# Side-chain replacements in a minibinder against RelE

The target is the addiction module toxin RelE, from the FCB group: MLKLKTKWFNKWTKKNSVEDETLLAAIDNINNNLGVADLGGGLYKVRTAKTGQGKRGSYRTIVVFKKYEIAVFIYGFSKNEKDNLSNDETKYFKKLAKDLLAIDNEEYQRMIKLEEFINIKV

The starting design is a 91-residue minibinder: EEDLFIEQLKEVRKLFKELKKTNSKSRKKKLIRAILDIMEFLLLILIVKLRRKSKKSGESSEEKDEYEKIAVRIKQKYEKIKEYLEELLEQ

This is the structural model for those sequences.
Amino acid sequence: MLKLKTKWFNKWTKKNSVEDETLLAAIDNINNNLGVADLGGGLYKVRTAKTGQGKRGSYRTIVVFKKYEIAVFIYGFSKNEKDNLSNDETKYFKKLAKDLLAIDNEEYQRMIKLEEFINIKV
Amino acid sequence: EEDLFIEQLKEVRKLFKELKKTNSKSRKKKLIRAILDIMEFLLLILIVKLRRKSKKSGESSEEKDEYEKIAVRIKQKYEKIKEYLEELLEQ
């Protein structure tokens, strides 16, 4: 299973002290339908905790997910910045999710080598 | 699809105009961050579309090489603009 971050999201995680193990836990939560909102088309909004801040879920992440195949973290925000995605943002991310789920594994391996996407370290 | 891309380009141009007009360091930082955020998503959209087009175009290695050259040029333009904006933050 591919587990990826976009470049923008990777910078966001460093700024907000969100570690890869937190992202792996978020993927498990999608698999277990815990603390997630299914936005349709493989797009999920997932409660994501800041490392060392406990379970209050100060962040939300937007994840493109297909079980057994791929998880791509594309966006993140804190509740200090916004409470939810706008309808326009959701529509935009759903179109991006459609494209991301149509790309095959060989092309993803190329994009990882070119640093267009970043692996989440196990 | 393309309308959303164009809308985001218009937003970037608007934000650059505001950046030129402001003298506030705090305001400049907010504007530069907003510009970089939009540009990161625009870059992602373009790269994903190029990778999809490479697959659909019959997969000749010459066509794939052309799409790779376009992707490299887009990334290079993006990195130059990002570097410029990050230098502005260090003022």

The binder's second helix lies across a hydrophobic surface that includes target Trp8, Tyr75, Tyr92, Leu96, Leu100 and Phe117. Target Lys11 lies toward one end, and the acidic target residues Asp99, Glu107 and Glu116 toward the other. All structures and binding outcomes here are computed, not measured.

Each trial makes replacements in the reference, the best binder so far.

## Trial 1: Lys49Asp and Glu68Tyr

Does this pair enhance predicted affinity over the starting design? No, it is greatly diminished.

Binder Lys49, in helix 2, only grazes target Asp99, as Glu68 in helix 3 does target Arg110 and Leu114. The variant has no reliable pose. Repulsion between the new aspartate and target Asp99 is plausible, but neither replacement is tested alone.

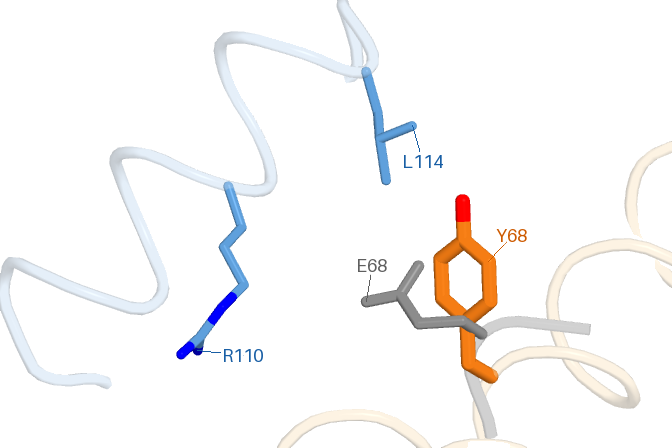
Glu68Tyr near target Arg110 and Leu114, with the old side chain gray, the new one orange and target residues blue. Only one of the repeated predictions is pictured each time, with dashes for its possible hydrogen bonds; the discussion ignores those that don't recur across predictions.

## Trial 2: Leu4Tyr and Leu36Met

In the model, do these replacements tighten or loosen the complex? They tighten it, and both enter the reference.

Position 4, in helix 1, rests against target Tyr92 before and after, while position 36 in helix 2 makes no lasting contact. Binder Phe41 loses its packing with target Trp8 and Tyr75. Pairing aromatic rings may help, but the contacts do not clearly explain the gain.

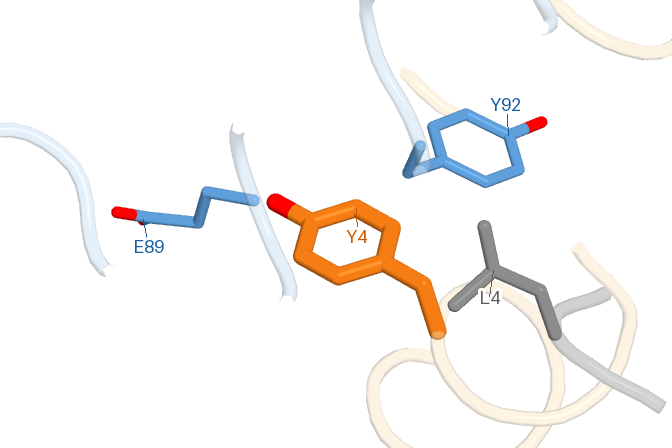
Leu4Tyr with target Glu89 and Tyr92.

## Trial 3: Asp37Phe, Glu68Gln and Lys75Asn

Do these replacements reduce the binder's predicted hold? No, the hold is about the same, and the reference stays.

Binder Asp37 brushes target Trp8, whereas phenylalanine packs against target Tyr75. In helix 3, the neutral amides give up salt bridges to target Arg110 and Glu116. Added hydrophobic packing, here and further along helix 2, may offset those losses.

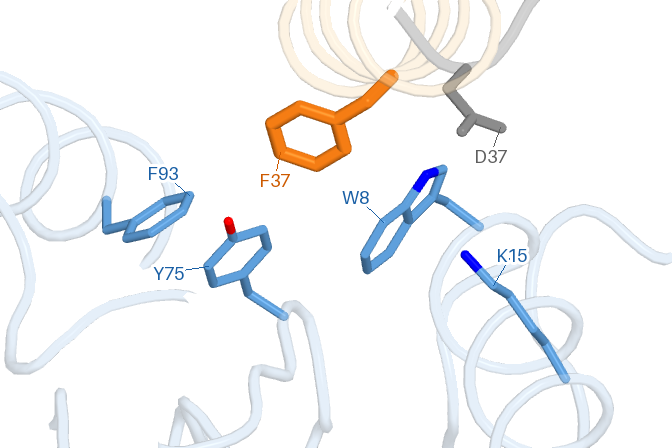
Asp37Phe with target Trp8, Lys15, Tyr75 and Phe93.

## Trial 4: Leu44Asp

Does Leu44Asp enhance predicted affinity over the reference? Yes, greatly, and it is carried forward.

Midway along helix 2, leucine lies against target Thr6 and Phe117. Aspartate instead hydrogen-bonds to target Thr6 and the backbone of target Trp8, and packs against target Lys7. Binder Asp37 gains a backbone hydrogen bond with target Trp8, and binder Phe41 regains target Trp8 and Tyr75. The carboxylate probably satisfies polar groups that leucine cannot, seating the helix better.

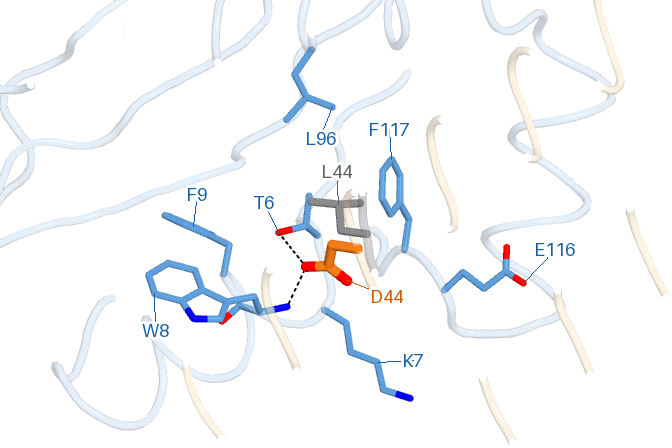
Leu44Asp with target Thr6, Lys7, Trp8 and Phe117.

## Trial 5: Ile45Leu, Arg51Tyr and Arg52Ser

Do these helix 2 replacements tighten or loosen the modelled complex? They loosen it sharply and are dropped.

Binder Tyr51 still lies against target Glu107 and Met111 but lacks arginine's salt bridges to target Glu107 and Glu116. Binder Ser52 touches target Asp99 without the former salt bridge, and Leu45 meets target Leu96 as well as Tyr92. Lost charge pairing or the altered shape at 45 could be responsible.

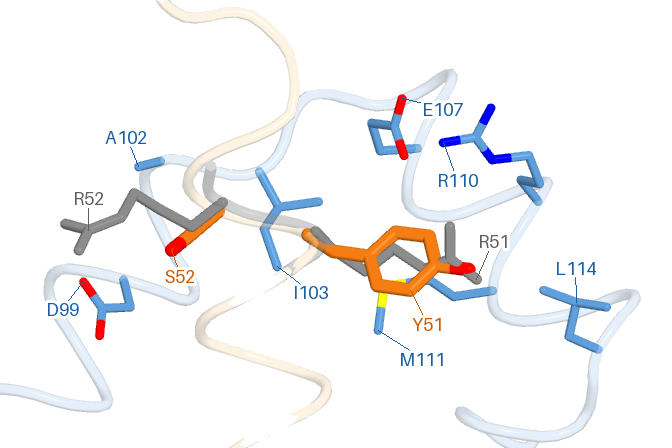
Arg51Tyr and Arg52Ser with target Asp99, Glu107 and Met111.

## Trial 6: Phe5Trp and Asp37Ile

Is the predicted hold reduced by this pair? Yes, severely, so the reference stands.

No dependable pose emerges. In the reference, binder Phe5 in helix 1 skims target Tyr92, while Asp37 hydrogen-bonds to and packs against target Trp8. Isoleucine's side chain cannot hydrogen-bond and tryptophan adds bulk, so either might disturb the fit.

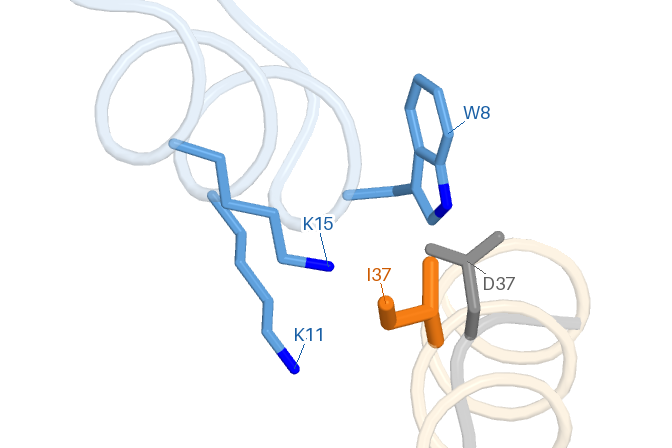
Asp37Ile, laid onto the earlier design's pose, with target Trp8, Lys11 and Lys15.

## Trial 7: Phe41Met and Glu68Lys

Does this variant show enhanced computed affinity? No, it is comparable and is not kept.

In helix 2, binder Phe41 contacts target Trp8, Tyr75 and Phe93, and methionine retains all but Phe93. Position 68 goes from marginal contact to no steady contact. A flexible hydrophobic side chain seems able to stand in for the ring at this aromatic patch.

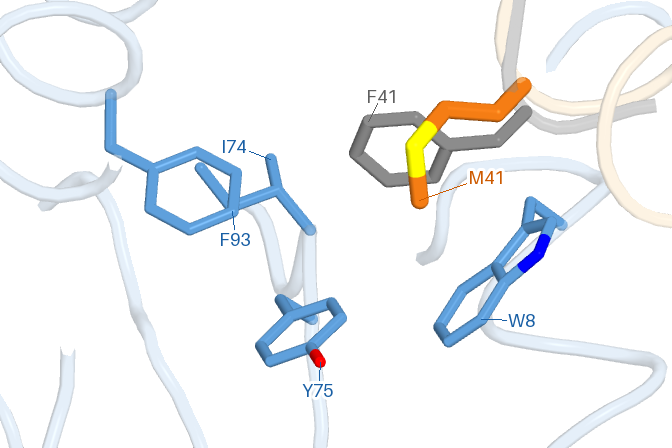
Phe41Met with target Trp8, Ile74, Tyr75 and Phe93.

## Trial 8: Glu2Leu, Asp37Ser and Val48Ile

Is the modelled complex tighter or looser with these replacements? It is tighter, and the variant becomes the reference.

In helix 2, binder Ile48 keeps valine's contacts with target Leu96, Leu100 and Phe117 and also reaches target Asp99. Binder Ser37 preserves the hydrogen bonding to target Trp8, though not the packing, and loop position 2 stays off the interface. Fuller packing at 48 is a plausible cause, but it is not isolated.

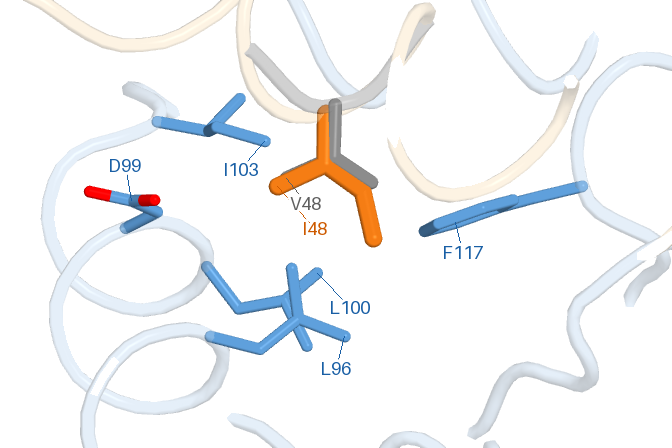
Val48Ile with target Leu96, Asp99, Leu100 and Phe117.

## Trial 9: Ile45Leu, Arg51Tyr and Lys53Glu

Does this combination weaken the predicted hold? Yes, by a wide margin, and it is set aside.

Binder Lys53, in helix 2, has a backbone hydrogen bond with target Ala102 and leans on target Asp104. Glutamate loses both, perhaps repelled by that aspartate. Binder Tyr51 again forfeits arginine's salt bridges. Binder Leu45 keeps isoleucine's partners, while Asp44 trades its bond to target Thr6 for one to the backbone of target Lys7.

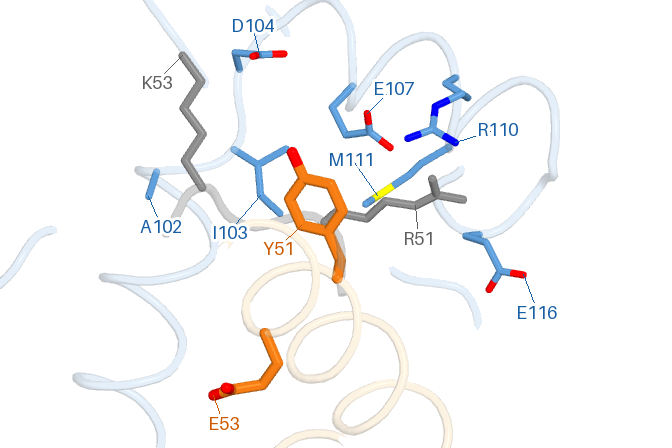
Arg51Tyr and Lys53Glu with target Ala102, Asp104, Glu107 and Glu116.

## Trial 10: Arg51Tyr

Does Arg51Tyr alone enhance predicted affinity? No, it is comparable, and arginine stays.

Tyrosine loses the salt bridges to target Glu107 and Glu116 but packs against target Ile103, Glu107 and Met111. It also removes a positive charge beside target Arg110, which may compensate. This replacement by itself therefore seems insufficient to explain trials 5 and 9.

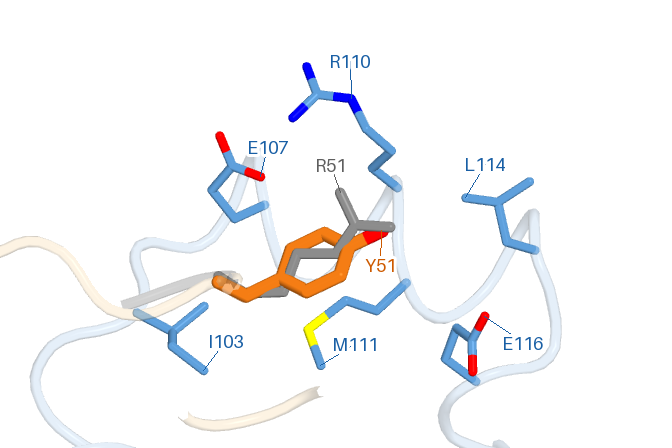
Arg51Tyr with target Ile103, Glu107, Arg110, Met111 and Glu116.

## Trial 11: Tyr4Ile and Arg51Trp

In the model, does this pair tighten or loosen the complex? It loosens it, leaving the reference unchanged.

Binder Ile4 keeps target Tyr92 but loses tyrosine's contact with target Glu89. Binder Trp51 spreads over target Ile103, Glu107, Arg110 and Met111 without arginine's salt bridges. New polar contacts elsewhere do not rescue the variant. Since 51 tolerates tyrosine, suspicion falls on position 4, although tryptophan's bulk may also matter.

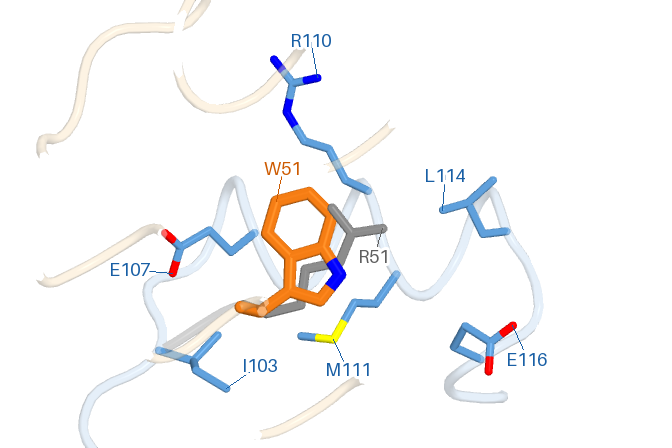
Arg51Trp with target Ile103, Glu107, Arg110 and Met111.

## Trial 12: Met36Asn and Ser37Ala

Do these replacements lessen the computed hold? Yes, the hold is reduced, and neither is kept.

Binder Ala37 retains the backbone hydrogen bond with target Trp8 but loses the one made by serine's hydroxyl. Binder Met36 scarcely reaches target Lys11, and asparagine has no steady partner. The missing hydroxyl may be the cost, though asparagine also favors helices less than methionine does.

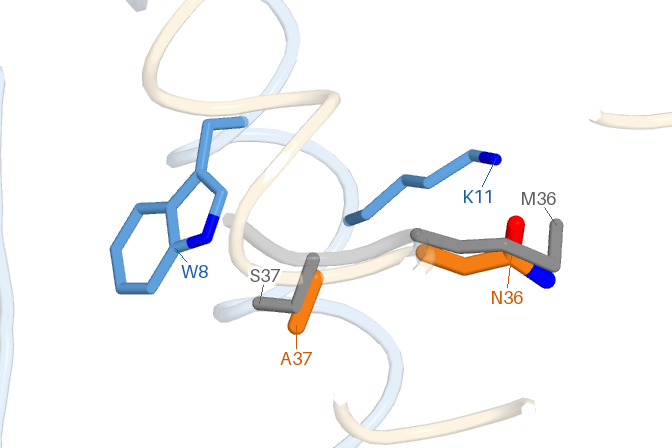
Ser37Ala and Met36Asn with target Trp8 and Lys11.

## Trial 13: Ile48Leu

Is predicted affinity enhanced by Ile48Leu? No, it is greatly diminished, and isoleucine remains.

Isoleucine nestles among target Leu96, Asp99, Leu100 and Phe117, whereas the leucine variant cannot be placed with confidence. The side chains are isomers, so shape probably decides: isoleucine and the earlier valine both branch at the beta carbon, while leucine branches further out.

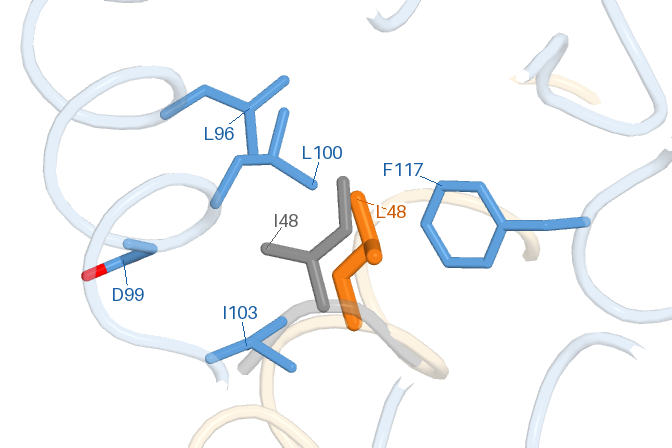
Ile48Leu with target Leu96, Leu100, Ile103 and Phe117.

## Trial 14: Tyr4Phe, Asp44Leu and Lys53Val

Does this set tighten or loosen the modelled complex? It loosens it drastically and is discarded.

The variant has no trustworthy pose. Leucine cannot make binder Asp44's hydrogen bonds to target Thr6 and Trp8, and trial 4 makes this reversal the leading suspect. Disturbing binder Tyr4's contact with target Glu89, or Lys53's with target Ala102 and Asp104, could add to it.

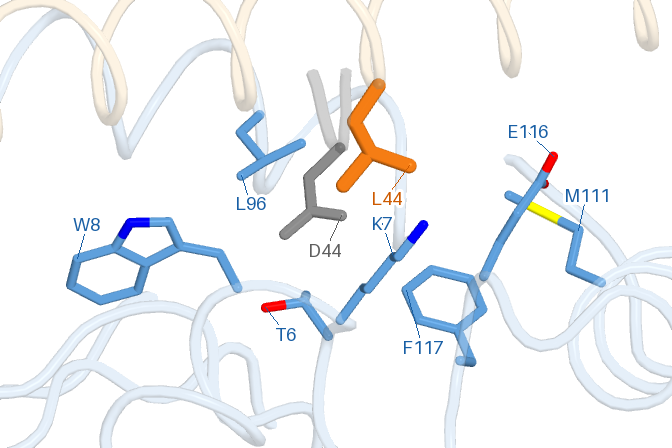
Asp44Leu with target Thr6, Lys7, Trp8 and Phe117.

## Trial 15: Glu40Leu, Lys55Ser and Lys75Arg

Do these replacements reduce the predicted hold? No, it becomes firmer, and all three join the reference.

In helix 2, binder Leu40 exchanges glutamate's salt bridge to target Lys11 for broader packing over target Lys7, Trp8 and Lys11. Neither replaced lysine has a steady partner beforehand. Binder Ser55 now meets target Ile103 and hydrogen-bonds to the backbone of target Asp104, while Arg75 forms a salt bridge with target Glu116. Any of these may contribute.

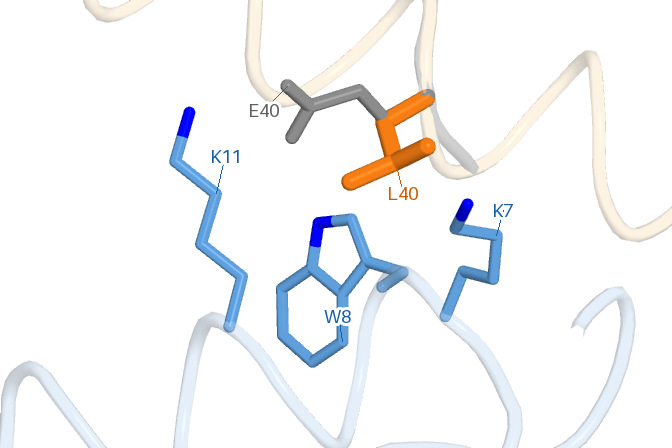
Glu40Leu with target Lys7, Trp8 and Lys11.

## Trial 16: Glu7Gln, Gln8Ile and Lys82Ala

Does this variant surpass the reference in predicted affinity? No, it falls far below and is dropped.

Binder Glu7 and Gln8 in helix 1 and Lys82 in helix 3 have no lasting target contact, yet the variant's placement becomes uncertain. The contacts do not explain this result.

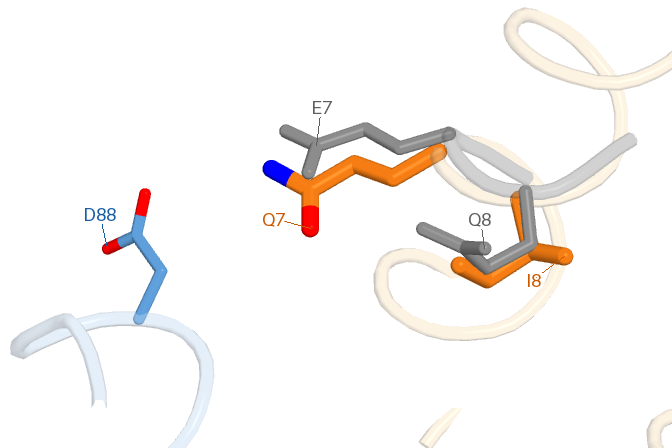
Glu7Gln and Gln8Ile, laid onto the earlier design's pose, with target Asp88.

## Trial 17: Glu1Asp, Ile45Leu and Arg51Tyr

In the model, do these replacements tighten or loosen the complex? They loosen it greatly, and the reference stands.

The binder adopts a different pose. Position 45 moves from target Tyr92 to Asp99, and Tyr51, lacking arginine's salt bridges, lies against target Met111, Leu114 and Glu116. Loop position 1 loses its faint contacts. Ile45Leu recurs in trials 5, 9 and 17, which implicates it, but it always accompanies Arg51Tyr, so the combination may be responsible.

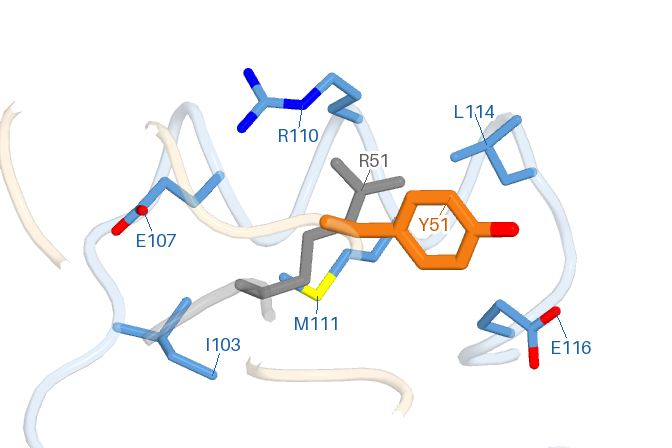
Arg51Tyr with target Arg110, Met111, Leu114 and Glu116.

## The resulting design

The best design comes from trial 15 and is predicted to bind far better than the start, with a confidently modelled interface. It carries Glu2Leu, Leu4Tyr, Leu36Met, Asp37Ser, Glu40Leu, Leu44Asp, Val48Ile, Lys55Ser and Lys75Arg.

Its sequence is: ELDYFIEQLKEVRKLFKELKKTNSKSRKKKLIRAIMSIMLFLLDILIIKLRRKSSKSGESSEEKDEYEKIAVRIRQKYEKIKEYLEELLEQ

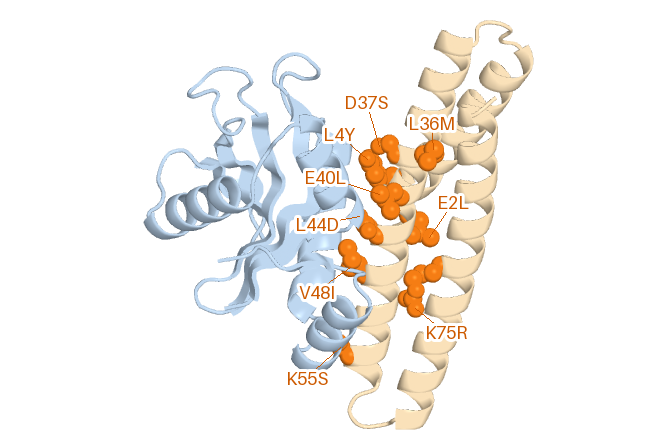
The final complex, with the target pale blue, the binder pale orange and side chains that differ from the start as orange spheres.

## What this target wants from a binder

Helix 2 carries most of the interface. The predictions most clearly favor aspartate at 44, bonding to target Thr6 and the neighboring backbone, and a beta-branched hydrophobic residue at 48, against target Leu96, Leu100 and Phe117.

With less certainty, because the replacements come in groups, they favor surrounding target Trp8 with serine at 37, leucine at 40 and phenylalanine or methionine at 41, and meeting target Tyr92 with tyrosine at 4 and isoleucine at 45. At the target's acidic end, they favor serine at 55 and arginines at 51, 52 and 75, although tyrosine serves comparably at 51.

The predictions argue against leucine at 44 or 48, leucine at 45 together with tyrosine at 51, and, more tentatively, acidic residues at 49 or 53 beside the target's aspartates.